The target was a fimbrial protein from Pseudomonas aeruginosa.

Target sequence: MEGYNLRATLEHNAFFTTCSTQKSTIDVNMGRPTAYDIKRGAVPDHGFSLDVVCEGLNPSIKPPVKVYFEGNSIQDGLLNLTGRGEAGVAQGVGISLTSSKGAALPFTQARALPLDWLASGAGTEMYRFVGSARYVATGGKITAGKADSILTYILEYN

Starting nanobody, numbered sequentially along the chain: QVKLEESGGGLVQAGGSLRLSCAASERISDDDLMAWFRQAPGAEREFVAVIFWSGGFTYYADSVKGRFTISRDNAKVTVYLQMNNLKREDTAVYFCAVIPLKYEDGKWKTYTYWGQGTQVTVSS

Nothing was measured, and every structure and effect described here came from computer prediction.

The first step changed the binder's tyrosine 103 to arginine and tryptophan 108 to isoleucine, and this variant was predicted to bind far worse. These CDR3 rings had rested against the target, Tyr103 on Asp45 and Trp108 on His46 and Gly47. Without them no reliable pose emerged, though the step could not show which loss mattered.

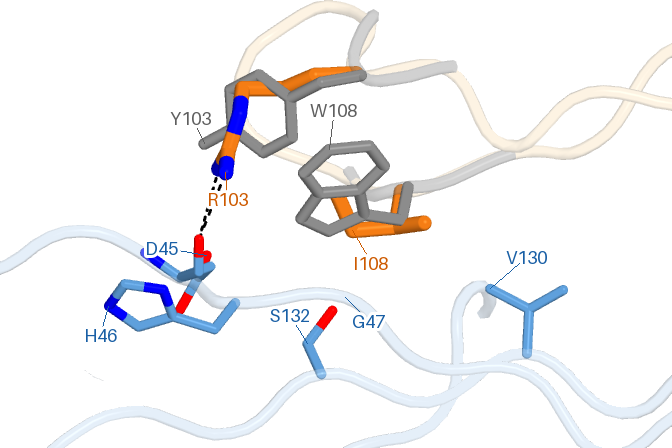
Tryptophan 108 to isoleucine and tyrosine 103 to arginine near target Asp45, His46 and Gly47, with old side chains gray, new ones orange and target residues blue. Here and below, any dashes link polar atoms that lie close in one sampled model; a bond that most other predictions lack is treated as absent in the text.

In the modelled complex, changing leucine 33 to serine in CDR1 made binding less favorable than for the current lead, still the starting design. Leu33 had only grazed the target's Asp51, Met126 and Arg128, yet the variant could not be placed with confidence. Such light contacts hardly explained the loss; perhaps the hydrophobic side chain supported the binder's own loops.

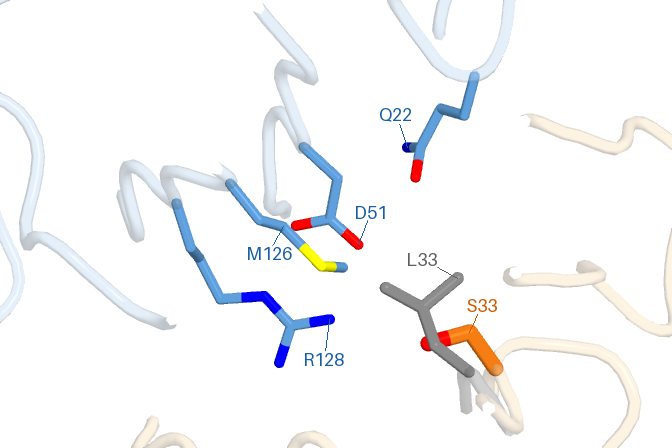
Leucine 33 to serine, with target Gln22, Asp51, Met126 and Arg128.

Leucine 33 to isoleucine, together with tyrosine 59 to phenylalanine in CDR2, had essentially no predicted effect. Ile33 still touched the target only lightly. Phe59 stayed against the target's Val53 but, lacking a hydroxyl, lost the tyrosine's hydrogen bond to Glu55. That bond seemed dispensable, although relief of a repulsion between binder Asp62 and Glu55 may have compensated. Neither replacement was kept.

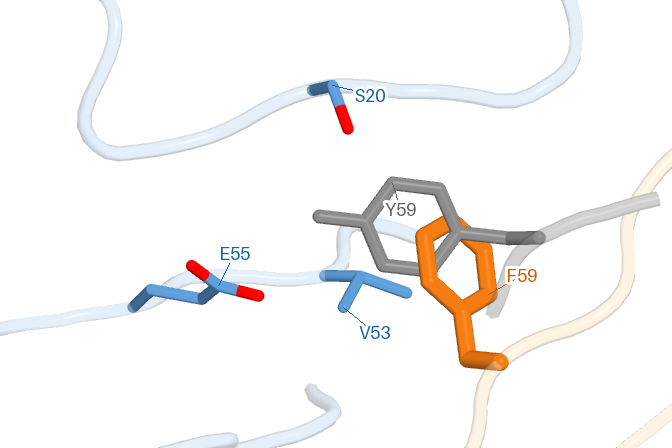
Tyrosine 59 to phenylalanine, with target Ser20, Val53 and Glu55.

Given tryptophan 108 to glutamine alone, the binder was expected to bind far worse. No dependable pose remained, and this time the loss belonged to one position. Glycine has no side chain, so the target's Gly47 probably offered a flat patch beside His46 that suited a broad ring better than a flexible, polar amide.

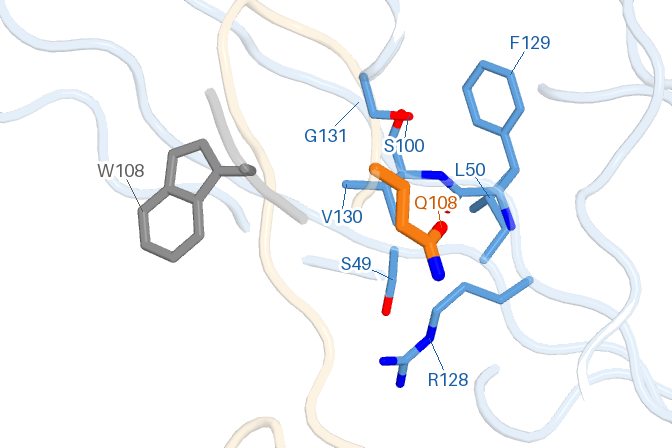
Tryptophan 108 to glutamine, laid onto the earlier design's pose, with target Ser49, Ser100, Arg128 and Val130.

The next step changed phenylalanine 57 to asparagine and tryptophan 108 to leucine, and predicted affinity fell steeply. Phe57 in CDR2 had lain against the target's Gln22, and the variant had no trustworthy pose. Losing Trp108 could have been enough, which would suggest that a smaller hydrophobic group was no substitute for its ring.

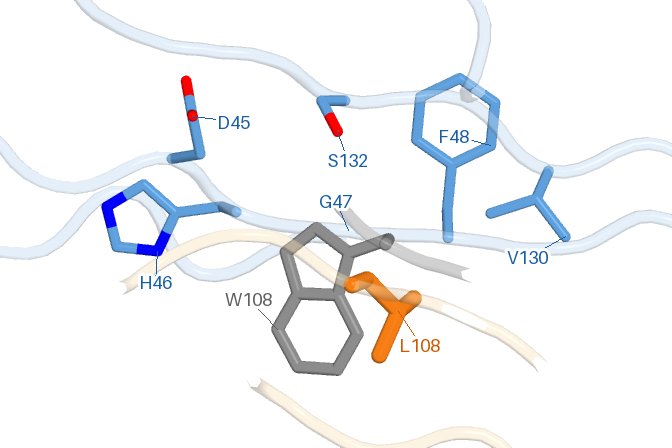
Tryptophan 108 to leucine, with target Asp45, His46, Gly47 and Phe48.

After lysine 107 to arginine in CDR3, computed affinity turned out higher. The lysine had merely brushed the target's Ser100 and Gly102. Arginine packed along Ser100, Lys101 and Gly102 and formed a hydrogen bond to the Ser100 backbone, while binder Trp108 gained a backbone hydrogen bond to target Ser132. Since the charge was unchanged, the benefit probably came from arginine's longer reach and flat, hydrogen-bonding tip. This variant became the current lead.

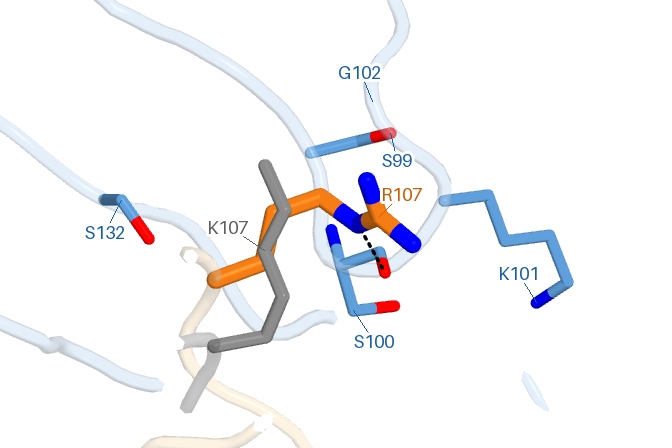
Lysine 107 to arginine, with target Ser100, Lys101, Gly102 and Ser132.

The variant with proline 100 to alanine and tyrosine 103 to arginine, both in CDR3, was predicted to bind better. Ala100, like the proline, only skimmed the target's Arg128. Arg103 turned the tyrosine's hydrogen bond with target Asp45 into a salt bridge, and binder Asp62 gained a backbone hydrogen bond with target Ala122, though some contacts with Arg128 and Ser49 were lost. The charge pairing was a plausible cause, but removing proline might also have relaxed the loop. Both replacements were carried forward, and the result pointed to Trp108 as the costly loss in the first step.

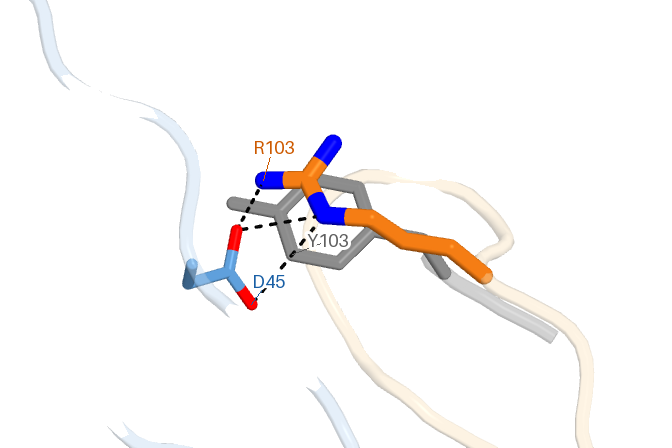
Tyrosine 103 to arginine, with target Asp45.

In the model, aspartate 31 to glycine with tyrosine 111 to leucine bound about as favorably as the current lead. Asp31 in CDR1, originally paired with the target's Lys23, now made only a glancing contact with Arg128, and glycine did little more. Position 111 in CDR3 had no lasting target contact either way. Little seemed at stake, and the lead stayed unchanged.

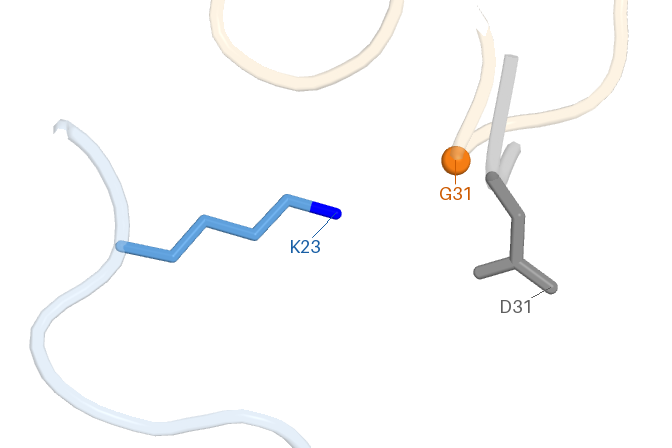
Aspartate 31 to glycine, with target Lys23.

Aspartate 30 to serine, serine 54 to threonine, tyrosine 59 to histidine and tryptophan 108 to serine were together strongly unfavorable in the prediction. Asp30 and Ser54 had scarcely reached the target's Lys23, whereas Tyr59 had engaged Gln22 and Val53, and Trp108 had held Asp45, His46 and Gly47. No convincing pose survived. The tryptophan was again the likeliest cause, so the other replacements could not be judged.

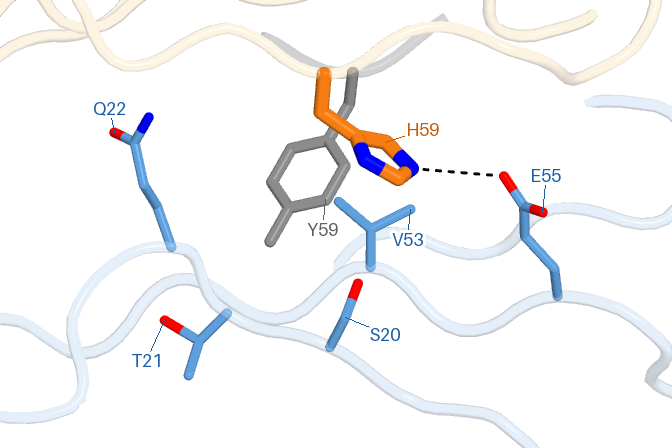
Tyrosine 59 to histidine, with target Gln22, Val53 and Glu55.

With phenylalanine 52 to arginine, serine 54 to glutamate, threonine 58 to valine and leucine 101 to methionine, the binder was expected to bind worse. In CDR2, Phe52 had packed against the target's Asp51, but Arg52 lay against Gln22 and Lys23, bringing positive charges together. Glu54 and Val58 made no persistent contact, while Met101 in CDR3 kept the leucine's contacts with Gly47, Phe48 and Val130 and added Ser49. Repulsion from Lys23 was a reasonable explanation, though untested alone.

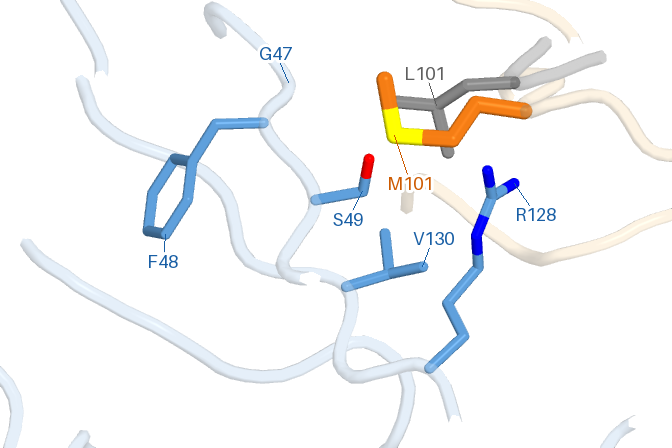
Leucine 101 to methionine, with target Gly47, Phe48, Ser49 and Val130.

Another step changed phenylalanine 57 to glycine, threonine 58 to isoleucine, glycine 106 to aspartate and threonine 110 to alanine, and modelled affinity dropped sharply. The pose became uncertain. Gly57 had no ring to lay on the target's Gln22 and Lys23, and Ala110 in CDR3 could not keep the threonine's hydrogen bond to Arg128. Asp106 may also have put negative charge near target Asp45, while Thr58 had made little contact. Any of these could have contributed.

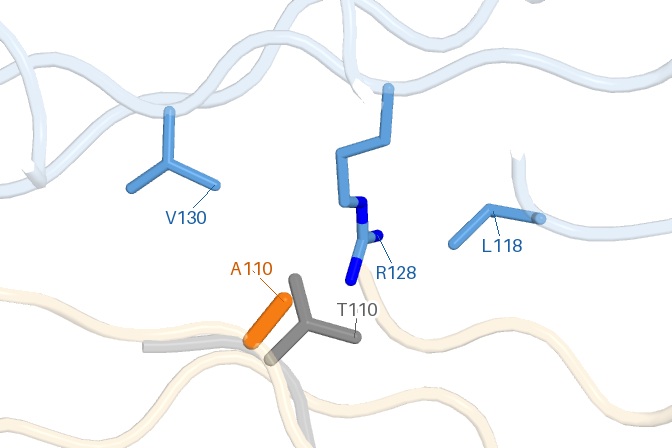
Threonine 110 to alanine, with target Leu118, Arg128 and Val130.

Following glycine 55 to valine, phenylalanine 57 to lysine, tyrosine 59 to arginine and lysine 109 to glycine, predicted affinity was higher. In CDR2, Val55 packed against the target's Lys23, which glycine had not steadily reached. Lys57 still lay against Gln22, so a ring was not essential there. Arg59 stayed on Val53 and formed a hydrogen bond to Gln22, whose backbone the tyrosine had bonded. In CDR3, Gly109 lightly touched Val130, and Trp108 gained a hydrogen bond to the Asp45 backbone. The replacements shared the credit and all entered the current lead.

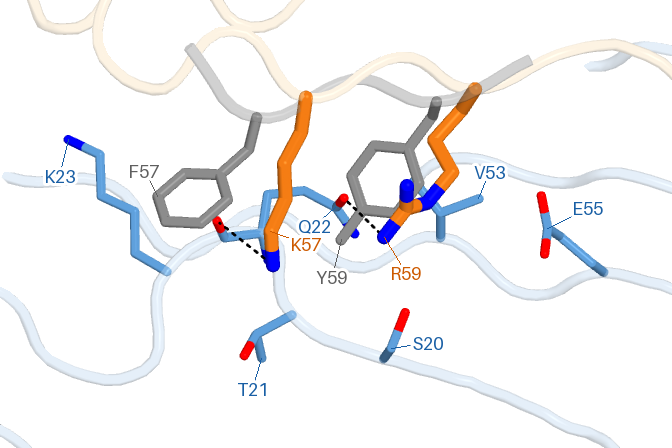
Tyrosine 59 to arginine and phenylalanine 57 to lysine, with target Gln22, Lys23, Val53 and Glu55.

The variant with arginine 107 to lysine and glycine 109 to alanine was predicted to bind about the same. By now Arg107 only grazed the target's Ser100, so lysine had little contact to lose, and Ala109 brushed Val130 as glycine had. Arginine's earlier advantage apparently depended on its surroundings. The current lead was retained.

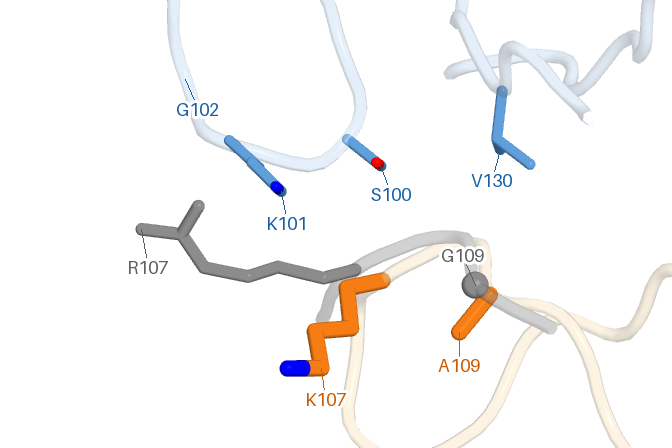
Arginine 107 to lysine and glycine 109 to alanine, with target Ser100, Lys101, Gly102 and Val130.

In the computed complex, leucine 33 to histidine with phenylalanine 52 to glutamine bound far less favorably than the current lead. Phe52 had covered the target's Gln22, Asp51 and Val53, with Leu33 lightly touching Asp51, Met126 and Arg128. The variant found no reliable pose. Both positions had become more polar, as in earlier setbacks at each, suggesting that they needed hydrophobic bulk.

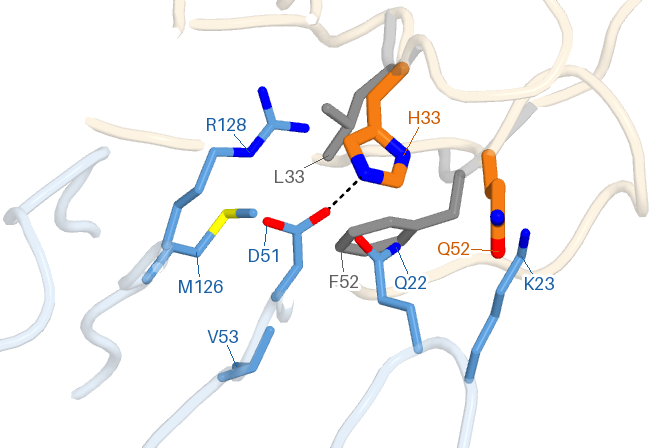
Phenylalanine 52 to glutamine and leucine 33 to histidine, with target Gln22, Asp51, Val53 and Met126.

Threonine 110 to glutamate was predicted to be strongly unfavorable. Glutamate might have seemed a natural partner for the target's Arg128, but it only packed there, losing the threonine's hydrogen bond and coming close to the negative Asp116. Binder Tyr60 also lost its backbone hydrogen bond to target Thr124. A short, neutral hydroxyl group apparently suited this site between opposite charges better.

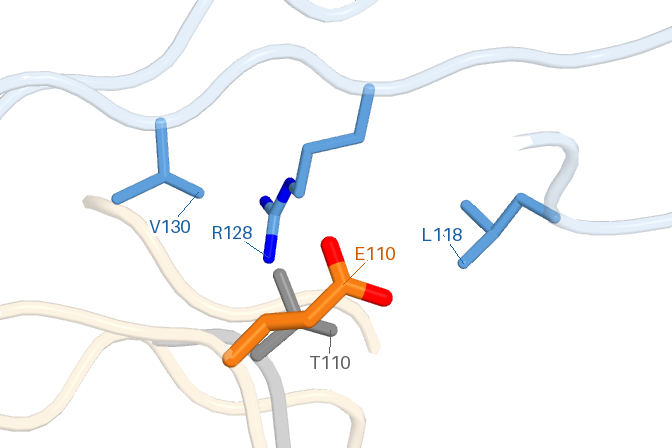
Threonine 110 to glutamate, with target Leu118, Arg128 and Val130.

The best design overall was therefore the lead from the twelfth step, carrying Val55, Lys57, Arg59, Ala100, Arg103, Arg107 and Gly109. It was predicted to bind far better than the starting nanobody, with a confidently modelled interface.

Final sequence: QVKLEESGGGLVQAGGSLRLSCAASERISDDDLMAWFRQAPGAEREFVAVIFWSVGKTRYADSVKGRFTISRDNAKVTVYLQMNNLKREDTAVYFCAVIALKREDGRWGTYTYWGQGTQVTVSS

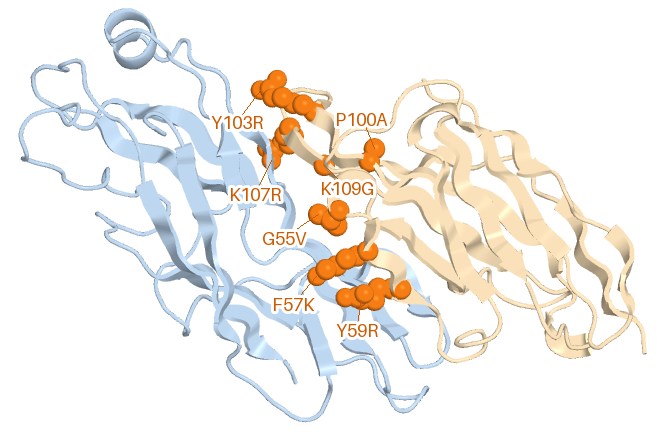
The whole final complex, with the target pale blue, the binder pale orange and side chains that differ from the start as orange spheres.

For this target, the predictions favored a tryptophan at binder position 108 against His46 and Gly47, and a threonine at 110 bonded to Arg128. They also supported arginine at 103 opposite Asp45, hydrophobic residues at 33 and 52, and a CDR2 with Val55, Lys57 and Arg59 along the target's Gln22, Lys23 and Val53, although much of that evidence came from combined replacements. Binder Leu101 packed on Phe48 and Val130, while Ile99, Phe37, Phe47 and Val50, never varied, covered the target's strands from Leu118 to Met126. Binder positions 31 and 111 appeared tolerant, as did 107 and 109 in the final design. The predictions argued against positive charge at 52 near Lys23, polar side chains at 33, negative charge at 110 near Asp116 and, most consistently, giving up Trp108.